User: What surface does this antibody Fv cover on its target, the deoxyuridine 5'-triphosphate nucleotidohydrolase of Hamiltosporidium?
Target: MTYTIKKIHHDAKVPHRQTSGSAGYDLYTCTSGKIAPETTAFIHTGILLEVPYLTLILPRSGLASKHLIDVSGEYIPPNKLQEIVVCVTNYGKEEFIYNVNDRIAQMVFTFCN
Starting Fv: VH: QVQLVQSGAEVKKPGSSVKVSCKASGGSISNDLVSWVRQAPGQGLEWMGWILPIVSKTNYAQKFQGRVIITADESSNTAYMELNSLKSEDTAVYYCAKEPESDPSKKVQDPDLLLAIWGQGTMVTVSS VL: DIVLTQTPLSLPVSLGDQASISCRSSQSLENTEGESLFHWYLQKPGQSPKLLIYKVSNRFSGVPDRFSGSGSGTDFTLKISRVEAEDLGVYFCSQVDPYLRVTFGAGTKLELK

The two are predicted to dock like this:
Amino acid sequence: MTYTIKKIHHDAKVPHRQTSGSAGYDLYTCTSGKIAPETTAFIHTGILLEVPYLTLILPRSGLASKHLIDVSGEYIPPNKLQEIVVCVTNYGKEEFIYNVNDRIAQMVFTFCN
Amino acid sequence: QVQLVQSGAEVKKPGSSVKVSCKASGGSISNDLVSWVRQAPGQGLEWMGWILPIVSKTNYAQKFQGRVIITADESSNTAYMELNSLKSEDTAVYYCAKEPESDPSKKVQDPDLLLAIWGQGTMVTVSS
Amino acid sequence: DIVLTQTPLSLPVSLGDQASISCRSSQSLENTEGESLFHWYLQKPGQSPKLLIYKVSNRFSGVPDRFSGSGSGTDFTLKISRVEAEDLGVYFCSQVDPYLRVTFGAGTKLELK
């Protein structure tokens, strides 16, 4: 698979699959921060990605159950270099705190047509 | 090898604007950060901002936020820096500078921001 | 903003002398991988700046081996083992912060006594 990753943040981390054969790649924050209850934030991965396939940004299973965190599903078209930014909403009553290089979402390549 | 050629010297009045061009030859500007750096007479270097042309993403130094606009035209392989509301302290030589071309064989391109390729500089004089 | 403080601001030398220029950062320049985006530039009279040393200690293409860079954290040094006439000019240290913003030191003028 041909792809390009360009880092635009000093602390950006390349998306990794946890195991070979996994459908998804972990997406990491490049900053620390916090999301107030009942608010939405845009968390930057610090990477631009270009791949020849449709890409979906999806939640990680543990965040919803433990922190009432929703990651908005997003579609990234193929063959266009784009910054990967994750839209996250905190439905909980407490601040959600994240640290540099925490796994905040996953991305999955699809072979639609 | 990439070369950067800038537009000629300008004399401006306070309150006006200047737009300096930076044309690349021998390589594309599209995939690499293009920075603008200025130097007042007898002074040091001051980074103003950069653009990544392929996605039109910019980043400006706080001092120039709101006054500087950096753009690029990929079809003419040219970057531009516009500085508004000029004051006498904006009198300086303005440089464009570019990181080395990305290695297409590398899948991951690191953000070193090496200002390896410099234009010749453009003198902008602001006087009443 | 990160502030870089160069010392000395003026360095008179005789040809053949060893020269040493210091640059101190207001905060650590190491990223999460321990790498510092710290560079040295030389501006000869009447010329545009030239990249000399990148990422602390790496000589850029065409730079003579009499130039060496060292340092970590907040303290960095450029050394010239034997100064030649072509080495005269102003040396600038620079750093690249996590958001790829650049700061320069004030410069050190290397000049003949």
């Amino acid at each position: 698979m041909t792809y390009t990753i360009k880092k635009i943040h000093h602390d950006a981390k390349v998306p990794h699959r946890q195991t070979s054969g996994s459908a998804g790649y972990d997406l990491y924050t490049c900053t620390s921060g916090k999301i107030a209850p009942e608010t939405t934030a845009f968390i930057h991965t610090g990477i631009l990605l270009e791949v020849p396939y449709l890409t979906l940004i999806l939640p990680r299973s543990g965040l919803a159950s433990k922190h009432l965190i929703d990651v908005s599903g997003e579609y990234i078209p193929p063959n266009k270099l784009q910054e990967i930014v994750v839209c996250v909403t905190n439905y909980g009553k407490e601040e959600f705190i994240y640290n540099v290089n925490d796994r905040i979402a996953q991305m999955v390549f699809t072979f639609c047509n | 090898q990439v070369q950067l050629v800038q537009s000629g010297a300008e004399v401006k009045k306070p309150g006006s604007s200047v737009k300096v061009s930076c044309k690349a030859s021998g390589g594309s500007i599209s995939n690499d950060l293009v920075s603008w750096v200025r130097q007042a007479p007898g002074q040091g270097l001051e980074w103003m901002g950069w653009i990544l042309p392929i996605v039109s993403k910019t980043n400006y130094a706080q001092k120039f936020q709101g006054r500087v606009i950096i753009t690029a035209d990929e079809s003419s392989n040219t970057a531009y820096m516009e500085l508004n509301s000029l004051k006498s302290e904006d009198t300086a030589v303005y440089y464009c500078a570019k990181e080395p071309e990305s290695d297409p064989s590398k899948k991951v391109q690191d953000p070193d921001l090496l200002l390896a390729i410099w234009g010749q500089g453009t003198m902008v004089t602001v006087s009443s | 903003d990160i502030v870089l403080t160069q010392t000395p601001l003026s360095l008179p030398v005789s040809l053949g002398d060893q020269a040493s220029i210091s640059c101190r950062s207001s905060q650590s320049l190491e990223n999460t991988e321990g790498e510092s985006l710290f560079h040295w530039y030389l501006q000869k009279p009447g010329q545009s700046p030239k990249l000399l040393i990148y990422k602390v200690s790496n000589r850029f293409s065409g730079v003579p081996d009499r130039f060496s860079g060292s340092g970590s954290g907040t303290d960095f040094t450029l050394k010239i083992s034997r100064v030649e006439a072509e080495d005269l000019g102003v040396y600038f240290c620079s750093q690249v912060d996590p958001y790829l913003r650049v700061t320069f030191g004030a410069g050190t003028k290397l000049e003949l006594k």

Advisor: Mainly an N-terminal strand and the following loop. Heavy CDR-H3 pairs backbone to backbone with target Ile5 and Lys7, while the light chain surrounds target His9, His10 and Asp11. Numbering is sequential along each chain. Every structure and binding outcome here is computed, not measured.

User: Does the first step, heavy K57S with light L29F+L37N+V96I, leave binding unchanged?

Advisor: No, predicted binding drops, so the start remains the incumbent. Heavy Ser57 loses lysine's contact with target Ile8 and salt bridge to Glu83. Light Asn37 and Ile96 miss target His10, which light Phe29 only grazes. Light-chain hydrogen bonds to His10 and Asp11 also disappear.

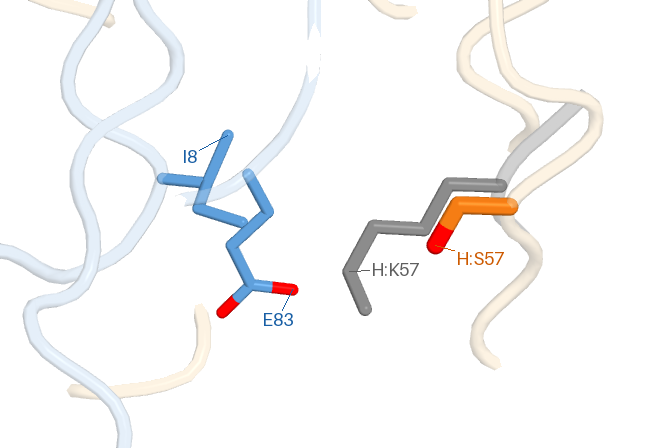
Heavy K57S near target Ile8 and Glu83, with the old side chain gray, the new orange and target residues blue. Dashes in these pictures mark polar contacts in a single prediction; the description keeps to bonds found in a majority of the models.

User: Would heavy P111K with light N31D+V96H+Y99G be preferred over the incumbent?

Advisor: No, the incumbent is predicted to bind far better. Heavy Pro111 and light Asn31, Val96 and Tyr99 all touch the target's His9–His10 stretch, so disturbing them together may be costly. The variant has no reliable pose to inspect.

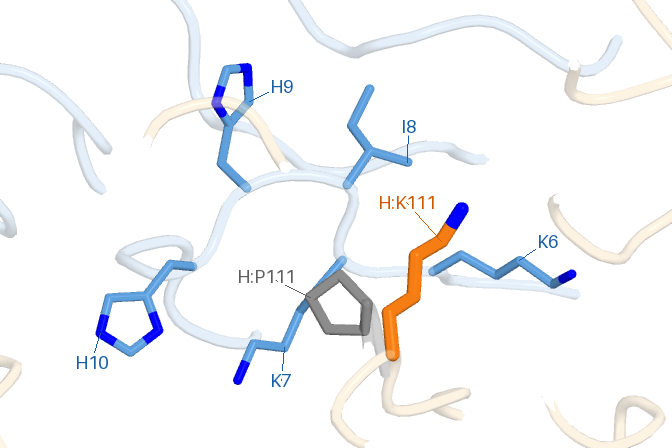
Heavy P111K beside target Lys6 through His10.

User: Does heavy L52D+K57V+Q109N with light Y99D enhance affinity?

Advisor: No, predicted affinity is greatly diminished, and the pose is uncertain. In the incumbent, heavy Leu52 and Gln109 lie against target Lys6, heavy Lys57 against Ile8, and light Tyr99 against His9. Shorter or charged replacements may weaken that packing.

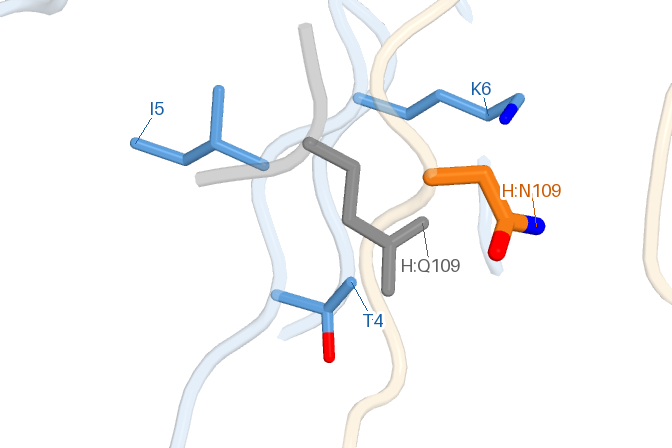
Heavy Q109N, overlaid on the earlier pose, near target Thr4, Ile5 and Lys6.

User: What follows from heavy N31W with light L29H+N31M+T32R?

Advisor: Decline, predicted to be steep, with no trustworthy pose. Methionine cannot reproduce light Asn31's hydrogen bond to the target's His10 backbone, which may matter. Light Thr32, bonded to target Asp11, changes too, so the cause is unresolved.

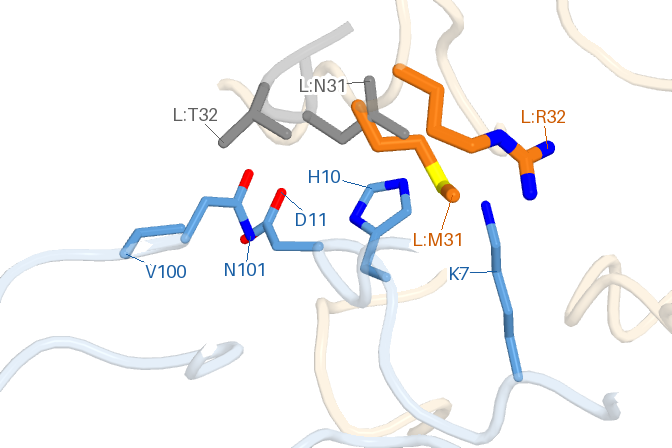
Light T32R+N31M, overlaid on the earlier pose, near target His10, Asp11 and Val100.

User: If we make heavy V108F+D110W, do we lose affinity?

Advisor: Yes, predicted affinity falls sharply. Tryptophan cannot keep heavy Asp110's salt bridge to target Lys7, and phenylalanine may crowd the spot where heavy Val108 meets target Ile5 and Val14. No dependable pose confirms either idea.

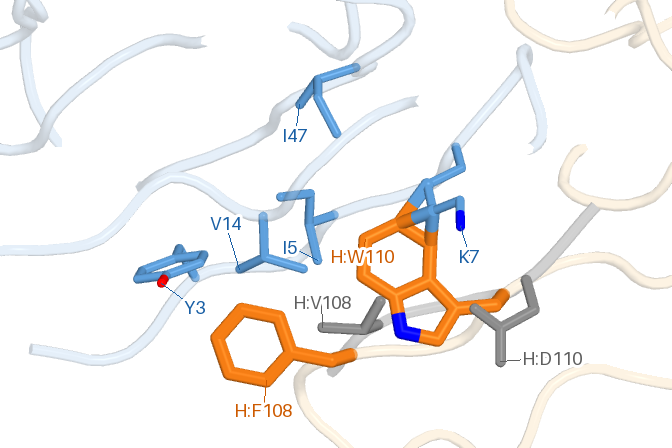
Heavy V108F+D110W near target Ile5, Lys7 and Val14.

User: Does heavy N31L with light E35L+P98I+L100I leave binding unchanged?

Advisor: No, predicted binding goes far down, leaving the pose unclear. Light Pro98 normally nestles against target His9 and His10, and light Leu100 against Ile8. Isoleucine branches close to the backbone and may fit these places poorly.

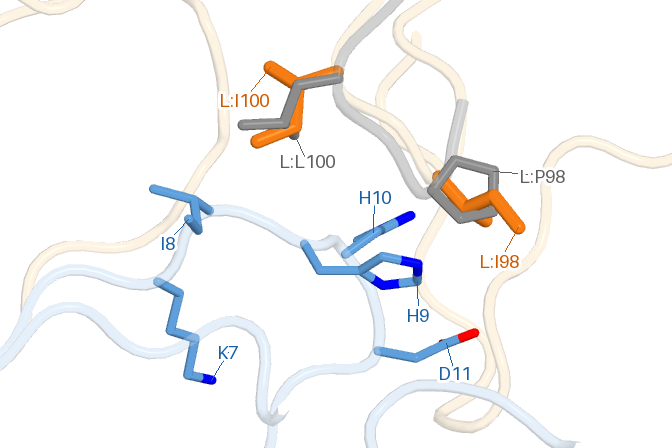
Light P98I+L100I beside target Lys7 through Asp11.

User: Would heavy N31F+E99D be preferred?

Advisor: No, the incumbent binds better in the prediction. Heavy Asn31 hydrogen-bonds to target Lys6 through its backbone, while heavy Glu99 has no lasting target contact. Either substitution might shift a loop, but the pose is too uncertain to tell.

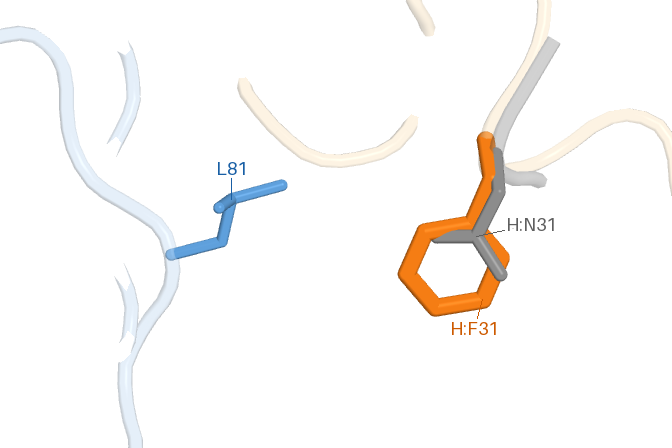
Heavy N31F near target Leu81.

User: Does heavy L52G with light L100I enhance affinity?

Advisor: No, computed affinity is much diminished, without a credible pose. Glycine removes the side chain resting on target Lys6, and isoleucine reshapes the one on Ile8. Light L100I now appears in two steep declines, though never alone.

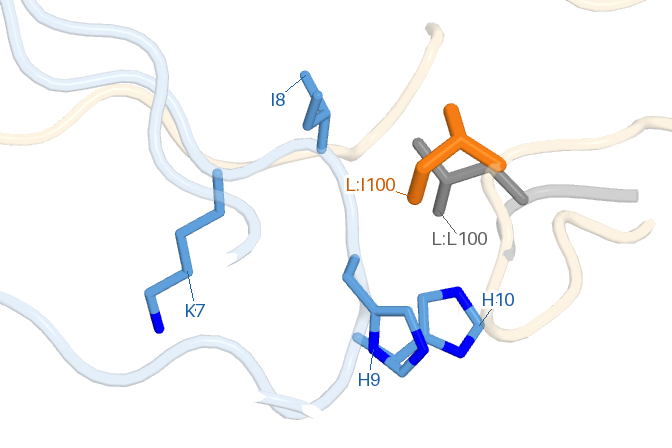
Light L100I beside target Lys7 through His10.

User: What follows from heavy S30R+P111L with light P98G?

Advisor: Improvement, as predicted, making this the incumbent. Unlike proline, heavy Leu111 has a backbone NH, and it gains a backbone hydrogen bond with target Lys7, plausibly extending the strand pairing. Light Gly98 trades proline's packing for more hydrogen bonding to target His9 and His10. Heavy Gln109 switches from packing to hydrogen bonding with target Lys6, which heavy Leu52 releases. Heavy Arg30 makes no stable contact.

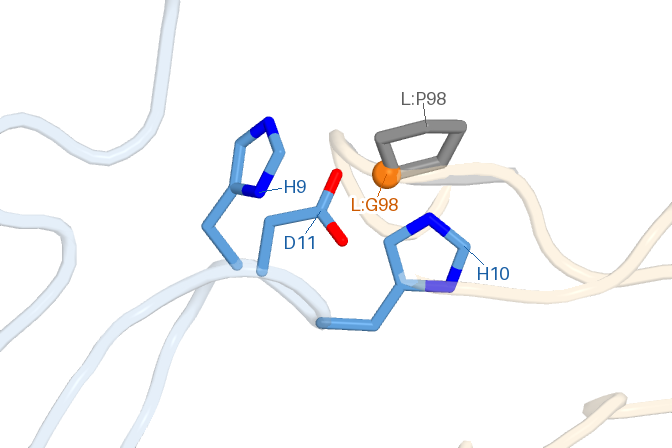
Light P98G beside target His9, His10 and Asp11.

User: If we make heavy I54S+V108I with light T32P+L37E, do we lose affinity?

Advisor: Yes, predicted affinity plunges, and no pose is convincing. Polar side chains replace hydrophobic ones facing target Leu81 and His10, heavy Val108 grows beside Ile5, and proline may distort the light loop at Asp11. Any could contribute.

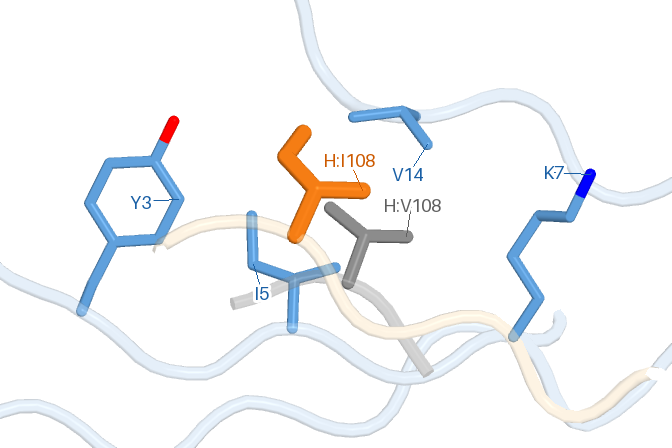
Heavy V108I near target Tyr3, Ile5, Lys7 and Val14.

User: Does heavy D110E+L113N leave binding unchanged?

Advisor: No, predicted binding goes up, and both substitutions join the incumbent. Heavy Glu110 keeps the salt bridge to target Lys7 and, being one carbon longer, also packs against it. Heavy Val108 now touches Lys7 too. Heavy Asn113 stays off the target, though an indirect effect is possible.

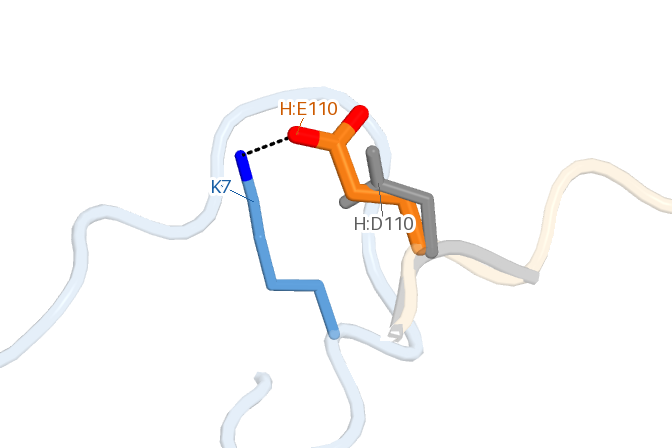
Heavy D110E beside target Lys7.

User: Would heavy K57L with light E33D be preferred?

Advisor: No, neither is predicted to bind better, so the incumbent stays. Heavy Leu57 loses the salt bridge to target Glu83 and only brushes Ile8, suggesting that bridge is dispensable. Light position 33 makes no consistent contact either way.

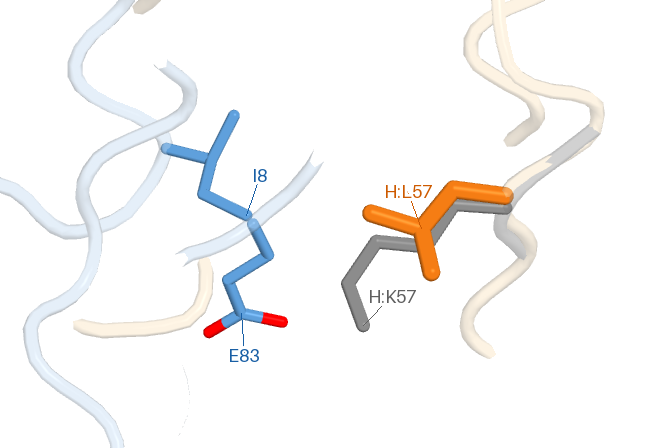
Heavy K57L near target Ile8 and Glu83.

User: Does heavy K57R with light T32R enhance affinity?

Advisor: No, predicted affinity is comparable, and neither is kept. Heavy Arg57 preserves the bridge to target Glu83 but leaves Ile8. Light Arg32 retains threonine's backbone bond to target Asp11 and packing on Asp11 and Val100, so it seems tolerable here.

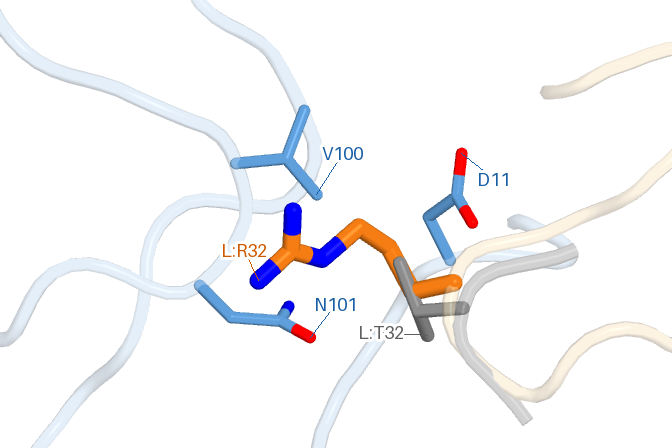
Light T32R near target Asp11, Val100 and Asn101.

User: What follows from heavy N31I with light Y99Q?

Advisor: Decline, by prediction. Heavy Ile31 keeps the backbone bond to target Lys6 and adds packing there, as does heavy Gln109. But light Gln99 scarcely reaches target His9, where tyrosine covers both His9 and Thr31, and heavy Val108 leaves target Lys7. Losing the aromatic ring plausibly outweighs the gains.

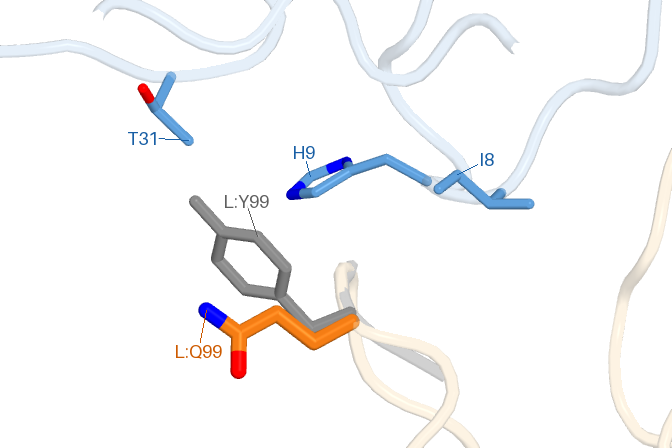
Light Y99Q near target Ile8, His9 and Thr31.

User: If we make heavy N31D+P104L+L114P with light R101S, do we lose affinity?

Advisor: No, we gain predicted affinity, and all four are kept. Heavy Asp31 adds a salt bridge to the backbone bond with target Lys6, a likely contributor, though untested alone. The other three make no sustained target contact. Elsewhere, heavy Gln109 packs against Lys6 and light Thr32 reaches target Asn101, while light Gly98 loses its bond to His9.

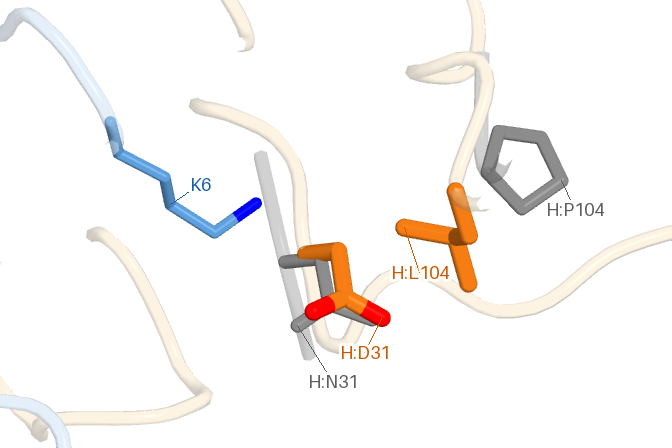
Heavy N31D+P104L, shown with target Lys6.

User: Which design is best overall, and what does this target want?

Advisor: This last incumbent, predicted to bind far better than the start, with a confidently modelled interface. It carries heavy S30R+N31D+P104L+D110E+P111L+L113N+L114P and light P98G+R101S.
Final Fv: VH: QVQLVQSGAEVKKPGSSVKVSCKASGGSIRDDLVSWVRQAPGQGLEWMGWILPIVSKTNYAQKFQGRVIITADESSNTAYMELNSLKSEDTAVYYCAKEPESDLSKKVQELDNPLAIWGQGTMVTVSS VL: DIVLTQTPLSLPVSLGDQASISCRSSQSLENTEGESLFHWYLQKPGQSPKLLIYKVSNRFSGVPDRFSGSGSGTDFTLKISRVEAEDLGVYFCSQVDGYLSVTFGAGTKLELK

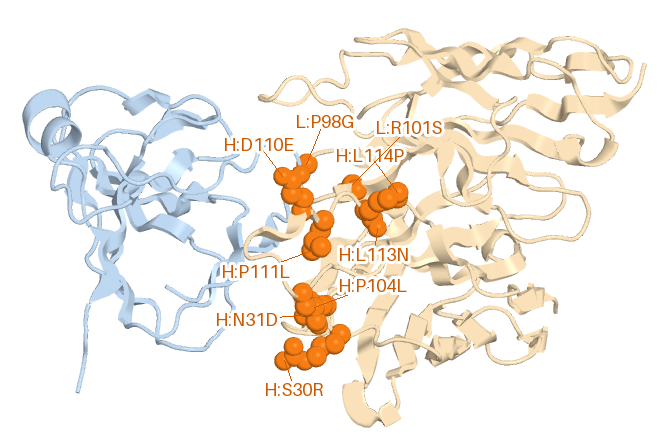
The final complex, with the target pale blue, the binder pale orange and side chains that differ from the start as orange spheres.

The predictions favor backbone pairing with target Ile5 and Lys7 through heavy Lys107, Gln109 and Leu111, with compact Val108 against Ile5 and Val14. They favor acids facing the target's lysines: heavy Asp31 for Lys6 and heavy Glu110 for Lys7. On the light chain, they favor Asn31 and Gly98 hydrogen-bonding to target His10, with aromatic Tyr99 and aliphatic Leu100 covering Ile8 and His9. Heavy position 57 and light position 32 appear more permissive.

They disfavor bulky aromatics at heavy 108 and 110, large hydrophobics at heavy 31, isoleucine at light 100, and losing light Tyr99 or Leu37. Every substitution comes in a group, so each individual preference remains an inference.